Notebook: an antibody Fv against a DeoR-type helix-turn-helix domain

The target is an HTH deoR-type domain-containing protein from Bacteria, of a family best known for binding DNA. The site poses a charge problem. Arginines R6, R23, R34 and R37 crowd it, so acidic side chains are natural partners, but the target's own acids E24, E27 and D39 sit among them and would repel a misplaced one. Between the charges lie small residues: threonines T32, T33 and T35, alanines A22 and A26, and a glycine-rich strand and loop from G54 to G58. A binder must therefore match charge while fitting closely.

Structures and outcomes alike are computed, with a model judging each interface; nothing here is measured. Residues are numbered sequentially along each chain, not by an antibody scheme.

Target sequence: MNTTDRRMEIINILLVRRRTTARELAEEFGVTTRTIRNDIQALSPGYPIYTQQGGAGGIFIGEDYKPYINTLSSDELDTLCEIYRQAEGTHKKILLQILNKYGPDKLEV

The binder is an antibody Fv with chains VH and VL. Each candidate is compared with the reference, the best design so far, which at first is this one.

Starting design: VH: EVQLVESGGDLVKPGGSLKLSCAASRFTFYQHAMSWVRQTPDKRLEWVATIETDDDDKYYPDSVKGRFTISRDNAKNTLYLQMSSLRSEDTAMYYCARERIDYIEYWGQGTSVTVSS VL: DVVMTQTPLSLPVSLGDQASISCRSSQSVVDEDGDNSLHWYLQKPGQSPKVLMYKVSNRFSGVSDRFSGSGSGTDFTLKISRVEAEDLGVYFCSQGVGDPITFGAGTKLELK

Modelled complex:
């Protein structure tokens, strides 16, 4: 994966997870932690990314930066919510991430 | 069984240049970050350079920045270190290495560089 | 740069002894996950270094369970329960939370 694609994927990860760490990203992309820190520095002028040190720290994106919110149609939202209510384990977790990324700001499921 | 074999170490005078090579085998070279680490005569280890999975991202400590250039040829499974403006303190055994996350996972055999007037 | 200080610099032993090597960092090596970015390498006589332990206590593939690592923050220990001839050489610690990666000066494990 080239640098541009990796940096775009970091933004996508932050939009879904809201928090990650340099070590998590380094493992997922197969790169060093210094490469991830360089990516974050390069992304910071264009995206509301911030970092915190320590065990509860990490790499974050601004809470109100939700560029894809409210992009589901009513049918898409209803269908995904129905599937989510019946899902378990990993599927339920991923479906919630999809609903949080594209659904209404305060979705109640 | 990762295999890393360095070559190109030599005796050079201060201010000289030298290019080291590292032949990599028994792993998918293009998927891994690669580094050079040196061991000085007093046996201290010092990280020298890292290149990510392609030529886009290269990293150096201040001690060599501007004098050394790391590069790779993924088609030939080869890592390079171009050294210029060599100083006596660059005298060391130079190891080709595969870096993982934040540590040196595999080390080569080493090639010796001596910078002496 | 994070300074890594190893003690002792030389550790004479008899085969079968327990050995203990200390590594201290000038600042915390705890990363964003709460993991300690502290690693150990062994350089046997006439050989290049090889990774022995990563993230304090995880043995690399093929490393004997006679090796164990402990510690957190700035103070770390590598222990060998029963020294064998193949364990002789120089042990290095390293950290990778700071840039650059830095190494200790080494501890030479040698026969009395």
């Amino acid at each position: 994966m080239n640098t541009t694609d990796r940096r775009m994927e970091i933004i996508n990860i932050l939009l879904v997870r809201r928090r990650t760490t340099a070590r998590e990203l380094a493992e997922e992309f197969g790169v060093t932690t210094r490469t991830i820190r360089n990516d974050i520095q390069a992304l910071s002028p264009g995206y509301p990314i911030y970092t915190q040190q320590g065990g509860a720290g990490g790499i974050f994106i601004g809470e109100d930066y939700k560029p894809y919110i409210n992009t589901l149609s009513s049918d898409e939202l209803d269908t995904l919510c129905e599937i989510y209510r019946q899902a378990e384990g990993t599927h339920k977790k991923i479906l919630l991430q999809i609903l949080n990324k594209y659904g209404p700001d305060k979705l109640e499921v | 069984e990762v295999q890393l074999v360095e070559s190109g170490g030599d005796l050079v005078k201060p201010g000289g240049s030298l290019k080291l090579s590292c032949a990599a085998s028994r792993f998918t070279f293009y998927q891994h970050a690669m580094s050079w680490v040196r061991q000085t005569p007093d046996k201290r280890l010092e990280w020298v350079a890292t290149i990510e999975t392609d030529d886009d991202d290269k990293y150096y400590p201040d001690s060599v920045k501007g004098r050394f250039t790391i590069s790779r040829d993924n088609a030939k499974n080869t890592l390079y270190l171009q050294m210029s403006s060599l100083r006596s303190e660059d005298t060391a055994m130079y190891y080709c290495a595969r870096e993982r996350i934040d540590y040196i996972e595999y080390w080569g055999q080493g090639t010796s560089v001596t910078v002496s007037s | 740069d994070v300074v890594m200080t190893q003690t002792p610099l030389s550790l004479p032993v008899s085969l079968g002894d327990q050995a203990s090597i200390s590594c201290r960092s000038s600042q915390s090596v705890v990363d964003e996950d709460g993991d300690n970015s502290l690693h150990w390498y062994l350089q046997k006589p006439g050989q290049s270094p090889k990774v022995l332990m990563y993230k304090v206590s995880n043995r690399f593939s093929g490393v004997s369970d006679r090796f164990s690592g402990s510690g957190s923050g700035t103070d770390f220990t590598l222990k060998i329960s029963r020294v064998e001839a193949e364990d002789l050489g120089v042990y290095f610690c390293s950290q990778g939370v700071g840039d650059p990666i830095t190494f200790g000066a080494g501890t030479k494990l040698e026969l009395k």

The first candidate carries VH D102->N. Applied to the reference, the change is predicted to disfavor binding, and the reference stays. D102, in CDR-H3, forms a salt bridge with target R23. Asparagine is similar in size but has no charge, so it cannot keep that bridge, which probably explains the loss. The model finds no reliable placement for the variant, so its new contacts cannot be read.

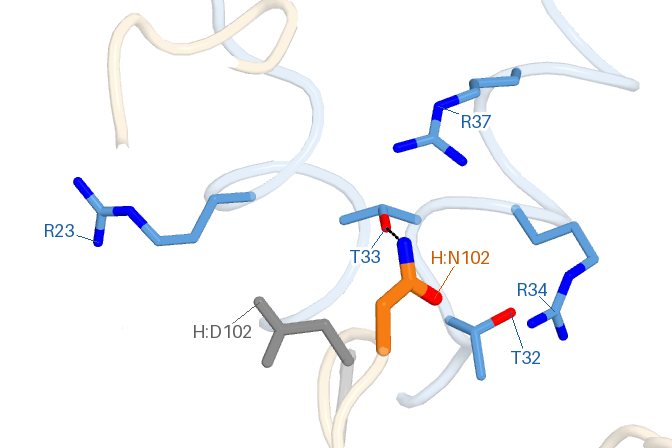
VH D102->N, with the old side chain in gray, the new one in orange and target residues R23, T32, T33, R34 and R37 in blue. The close-ups each come from a single predicted structure, whose polar contacts are dashed; the discussion ignores those that don't recur across predictions.

Next comes VL E32->D. If it is engineered into this binder, the target is predicted to find it a tighter partner, and D32 enters the reference. In CDR-L1, E32 packs against target T21 and G58. D32 keeps both, adds A22, and hydrogen-bonds to the backbone of A22. The charge is unchanged, so the shorter side chain seems to suit this spot better. Elsewhere, VH I101 gives up its packing on R23, evidently at no net cost.

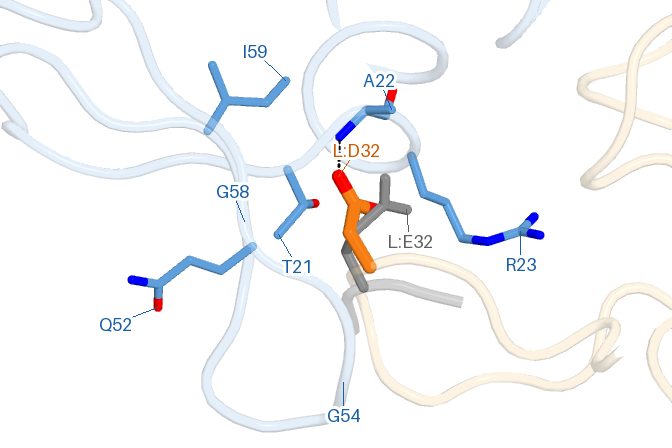
VL E32->D, shown with target residues T21, A22, R23, Q52, G54, G58 and I59.

The following candidate joins two neighbors in CDR-H3, VH I101->L + VH D102->G. With them, the predicted affinity of the binder for the target falls a long way; the reference is kept. I101 packs on target A26 and E27 while its backbone pairs with that of T33, and D102 bridges to R23. The variant has no dependable pose. Losing the acid probably hurts, as it did with asparagine, but the share due to leucine cannot be separated.

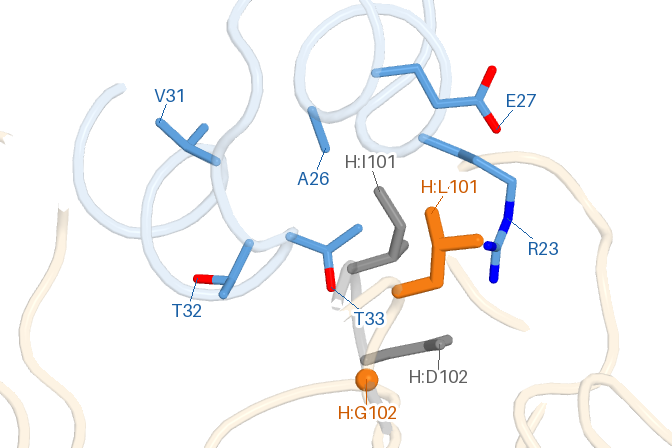
VH I101->L + D102->G, laid onto the earlier design's pose, with target residues R23, A26, E27, V31, T32 and T33.

Now VH Y59->G, in CDR-H2. Seemingly, this variant's predicted affinity for the target is lower than that of the reference, which stands. Y59 lies over target R34, T35 and N38 and hydrogen-bonds to T35. Glycine has no side chain to do either, which is the likely reason for the drop, although the variant's own pose is too uncertain to inspect.

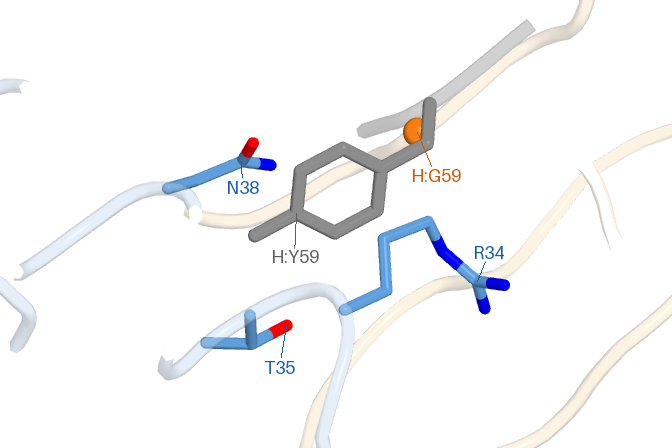
VH Y59->G, shown with target residues R34, T35 and N38.

A candidate with one change in each chain follows: VH E52->V + VL D33->L. Scored against the reference, its predicted binding is judged far worse, and neither change is kept. E52 packs on target V31 and T35 and hydrogen-bonds to T32 and T35. D33 contacts T21 and bridges to R23, though it sits near the like-charged E24. Valine and leucine are both uncharged and cannot hydrogen-bond through their side chains, a plausible cause. No trustworthy pose emerges, and the two effects stay entangled.

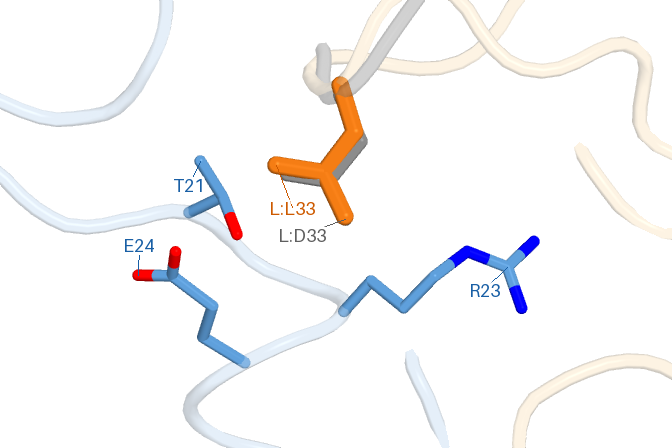
VL D33->L, shown with target residues T21, R23 and E24.

VH A33->L puts a larger side chain in CDR-H1. Next to the reference, the variant is predicted to bind the target much worse, so A33 stays. The old contacts do not explain this, since A33 makes only slight contact with target T32. The likelier trouble is leucine's extra bulk in a tight place, but with no confident placement that remains a guess.

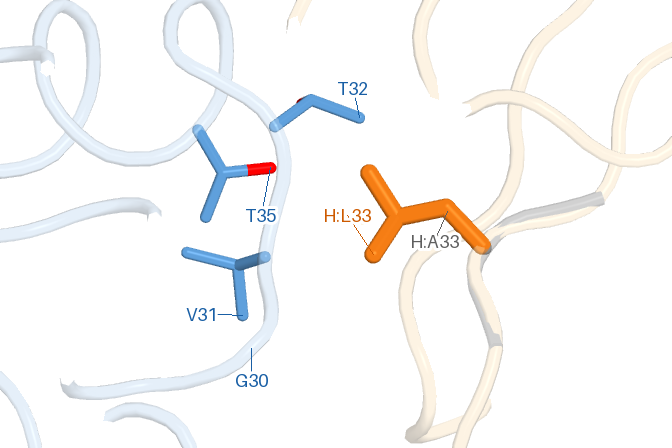
VH A33->L, laid onto the earlier design's pose, with target residues G30, V31, T32 and T35.

Position 52 returns with VH E52->D. Applied to the reference, this change is predicted to favor binding, and it is carried forward. D52 keeps every contact E52 had: packing on target V31 and T35, and hydrogen bonds to T32, its backbone and T35. What differs is nearby, where VH D54 now packs on N2 and hydrogen-bonds to T3 and its backbone. The shorter acid may let the loop settle closer, though that is an inference.

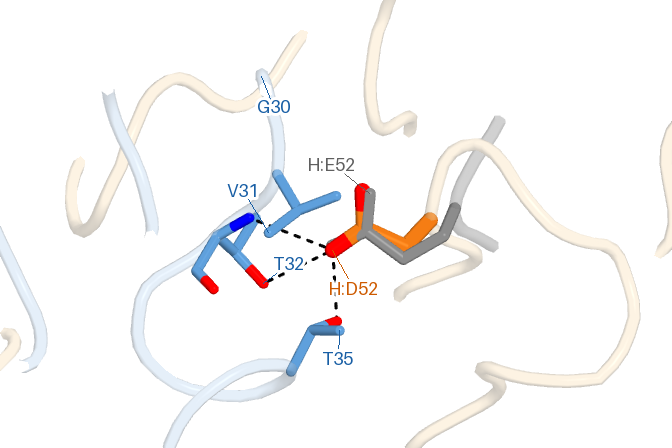
VH E52->D, shown with target residues G30, V31, T32 and T35.

The next candidate alters both of the new aspartates, VH D52->A + VL D32->F. If they are engineered into this binder, the target is predicted to find it a much looser partner; the reference is unchanged. Alanine cannot replace D52's hydrogen bonds to T32 and T35, and phenylalanine cannot replace D32's side-chain bond to the backbone of A22. Loss of this polar bonding is the probable cause, but the pose is unreliable and the blame cannot be divided.

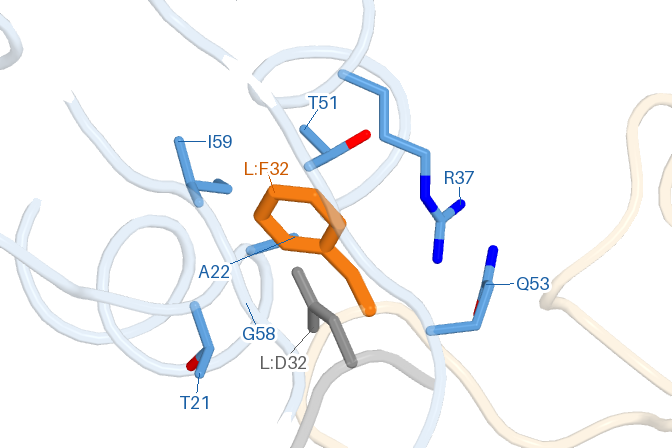
VL D32->F, laid onto the earlier design's pose, with target residues T21, A22, R37, T51, Q53, G58 and I59.

Then VH Y59->S + VL D31->T. With these, the predicted affinity of the binder for the target rises, and both changes join the reference. S59 keeps packing on target R34 and bonds to N38, but loses T35. T31 gives up D31's salt bridge with R23 and pairs backbone to backbone with G54. VL D32 also pairs with the backbone of G58, VL D99 gains a salt bridge with R37, and VL D33 moves out of E24's range while losing its bond to T21. The rearranged light chain may outweigh the smaller side chain at 59, but the pair leaves that open.

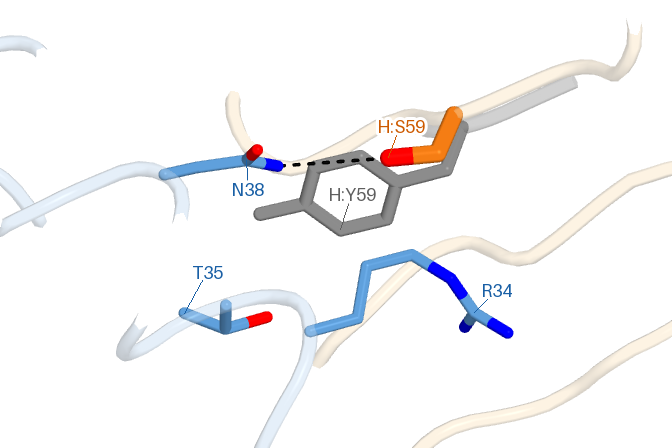
VH Y59->S, shown with target residues R34, T35 and N38.

VH I101->Y tests an aromatic ring in CDR-H3. Seemingly, the variant's predicted affinity for the target is far lower than that of the reference, which is retained. I101 packs on R23 and A26 and pairs with the backbone of T33. Y101 gains a hydrogen bond to E27 and packs on E27 and T33, yet loses A26 and part of the backbone pairing, and VH D102 loses its bridge to R23. The larger ring probably disturbs the loop more than its new bond repays.

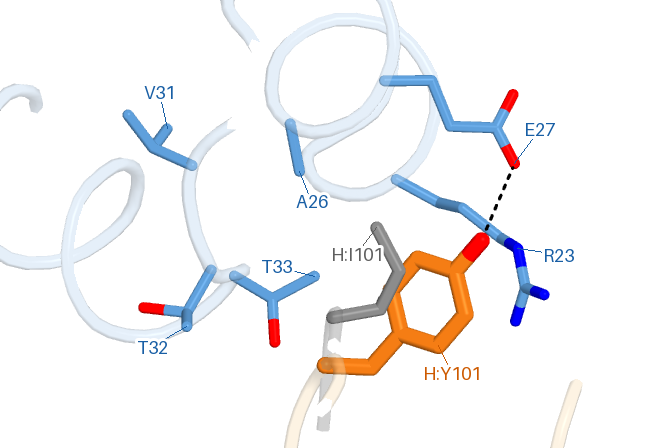
VH I101->Y, shown with target residues R23, A26, E27, V31, T32 and T33.

Tyrosine comes back in VH S59->Y + VL D35->E. Scored against the reference, the candidate's predicted binding is judged better, and both changes are adopted. Y59 again packs on target R34, T35 and N38 and hydrogen-bonds to T35. In CDR-L1, D35 loses its salt bridge, as E35 makes only marginal contact with R23. The aromatic ring's broader contact is the likelier source of the gain, though E35 was never tried alone.

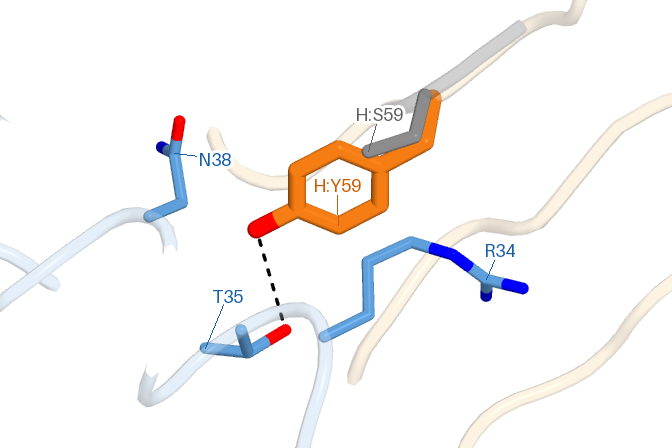
VH S59->Y, shown with target residues R34, T35 and N38.

Another pair is VH K58->I + VH I101->Q. Next to the reference, the variant is predicted to bind the target worse, and it is set aside. Position 58 has no steady target contact before or after. Q101 hydrogen-bonds to R23 and E27 and keeps the backbone pairing with T33, but loses its packing on A26. A polar side chain may suit that small nonpolar spot less well; the contacts alone do not settle it.

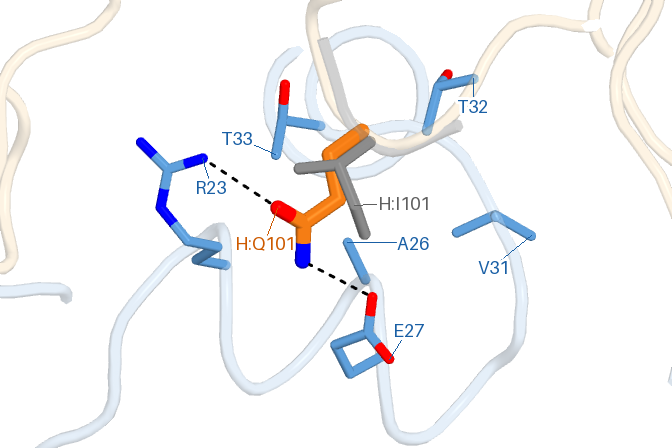
VH I101->Q, shown with target residues R23, A26, E27, V31, T32 and T33.

VH D54->S + VL I101->L pairs a CDR-H2 change with one in CDR-L3. Applied to the reference, it is predicted to be about binding-neutral, so neither change is taken up. D54 packs on target N2 and bonds to the backbone of T3; S54 drops these but hydrogen-bonds to T3. VL position 101 only grazes R34 with either side chain. One polar contact seems to stand in for another.

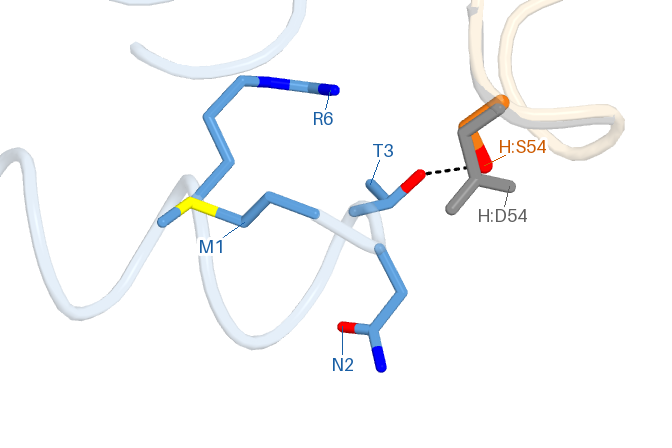
VH D54->S, shown with target residues M1, N2, T3 and R6.

Bulk arrives in CDR-H2 with VH T50->W + VL T31->N. If they are engineered into this binder, the target is predicted to find it a far looser partner, and the reference holds. T50 hydrogen-bonds to R34, while T31 bonds to R23 and pairs with the backbone of G54. Tryptophan is much larger than threonine and is the likelier culprit, but there is no sound pose to check, and asparagine's part is unknown.

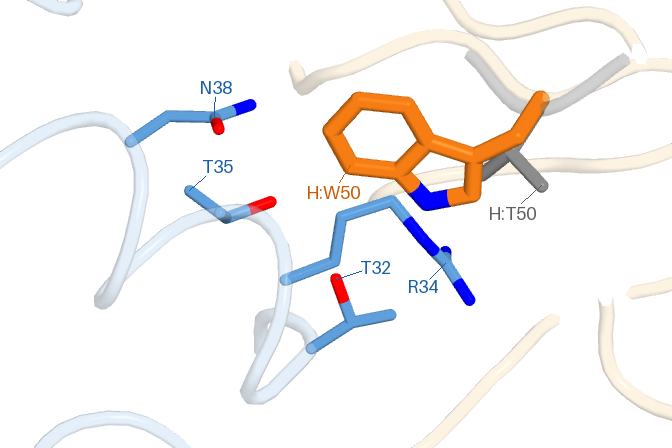
VH T50->W, shown with target residues T32, R34, T35 and N38.

VL I101->L now stands alone. With it, the predicted affinity of the binder for the target stays about where it was, and isoleucine is kept. Both side chains are nonpolar, similar in size and only lightly in touch with R34. This also suggests that D54->S cost little in the earlier pair.

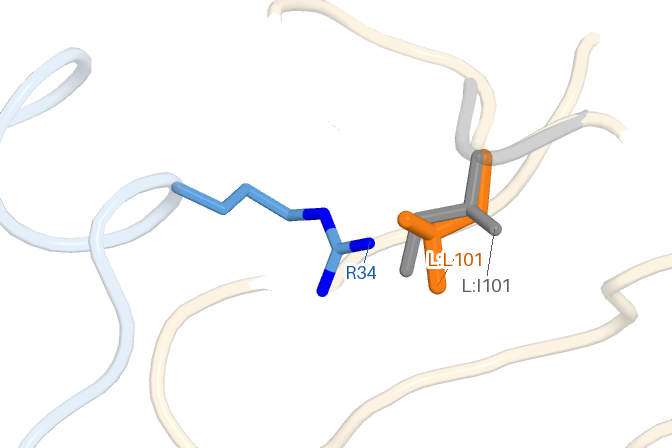
VL I101->L, shown with target residue R34.

VH I101->Q also gets its own test. Seemingly, the variant's predicted affinity for the target is far lower than that of the reference, which stays in place. Q101 hydrogen-bonds to T33 and its backbone, but the packing on A26 and E27 and the backbone pairing are gone. VH D54 also loses N2 and its bond to the backbone of T3. New contacts from VH T50, D52 and T53 do not make up for this. Swapping a nonpolar side chain for a polar one is the probable root, and K58->I is not needed to explain the earlier loss.

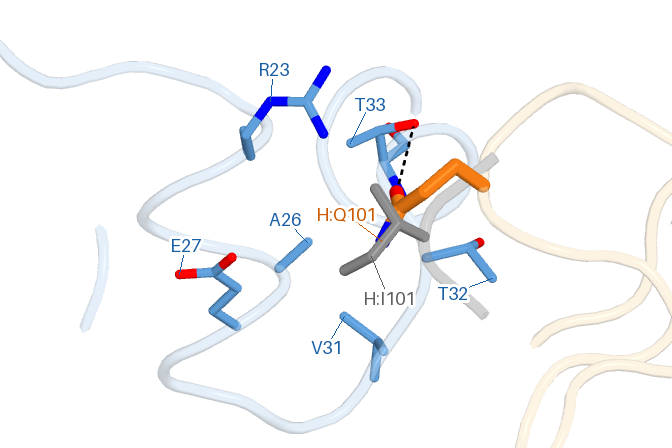
VH I101->Q, shown with target residues R23, A26, E27, V31, T32 and T33.

The best design overall is therefore the reference set by VH S59->Y + VL D35->E. It differs from the start by VH E52->D and VL D31->T, E32->D and D35->E, with VH Y59 back in its original form. It is predicted to bind far better than the start, through a confidently modelled interface.

Final design: VH: EVQLVESGGDLVKPGGSLKLSCAASRFTFYQHAMSWVRQTPDKRLEWVATIDTDDDDKYYPDSVKGRFTISRDNAKNTLYLQMSSLRSEDTAMYYCARERIDYIEYWGQGTSVTVSS VL: DVVMTQTPLSLPVSLGDQASISCRSSQSVVTDDGENSLHWYLQKPGQSPKVLMYKVSNRFSGVSDRFSGSGSGTDFTLKISRVEAEDLGVYFCSQGVGDPITFGAGTKLELK

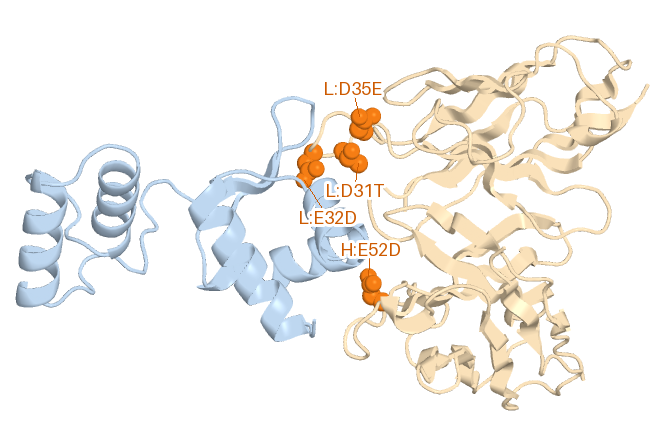
The whole final complex, with the target in pale blue, the binder in pale orange and the side chains that differ from the start as orange spheres.

What this target wants, as far as the predictions favor anything, is well-placed acids around its arginines and a close fit between them. VH D102 should stay acidic to face R23. VH 52 and VL 32 favor aspartate over glutamate, and the uncharged replacements at both fared badly, though only in pairs. VL D33 also looks worth keeping, on the evidence of one paired test. Yet not every acid is needed: VL D31->T and D35->E both gave up a bridge to R23 within pairs that improved. VH D57 and E99 and VL D99, which meet R6, R34 and R37, were never varied, so their value is inferred from contacts alone.

VH 101 favors isoleucine, nonpolar and compact against A26 and E27; tyrosine and glutamine each failed alone, while leucine was tried only beside the loss of D102. VH 59 favors tyrosine over R34, T35 and N38: glycine was worse, and serine appeared only in a mixed pair. VH A33 should stay small, and tryptophan at VH 50 looks risky. VH 54 and VL 101 seem tolerant. The things to avoid are removing the acids at VH 102 and 52, adding bulk where the fit is tight, and trading the nonpolar contact at VH 101 for extra hydrogen bonds.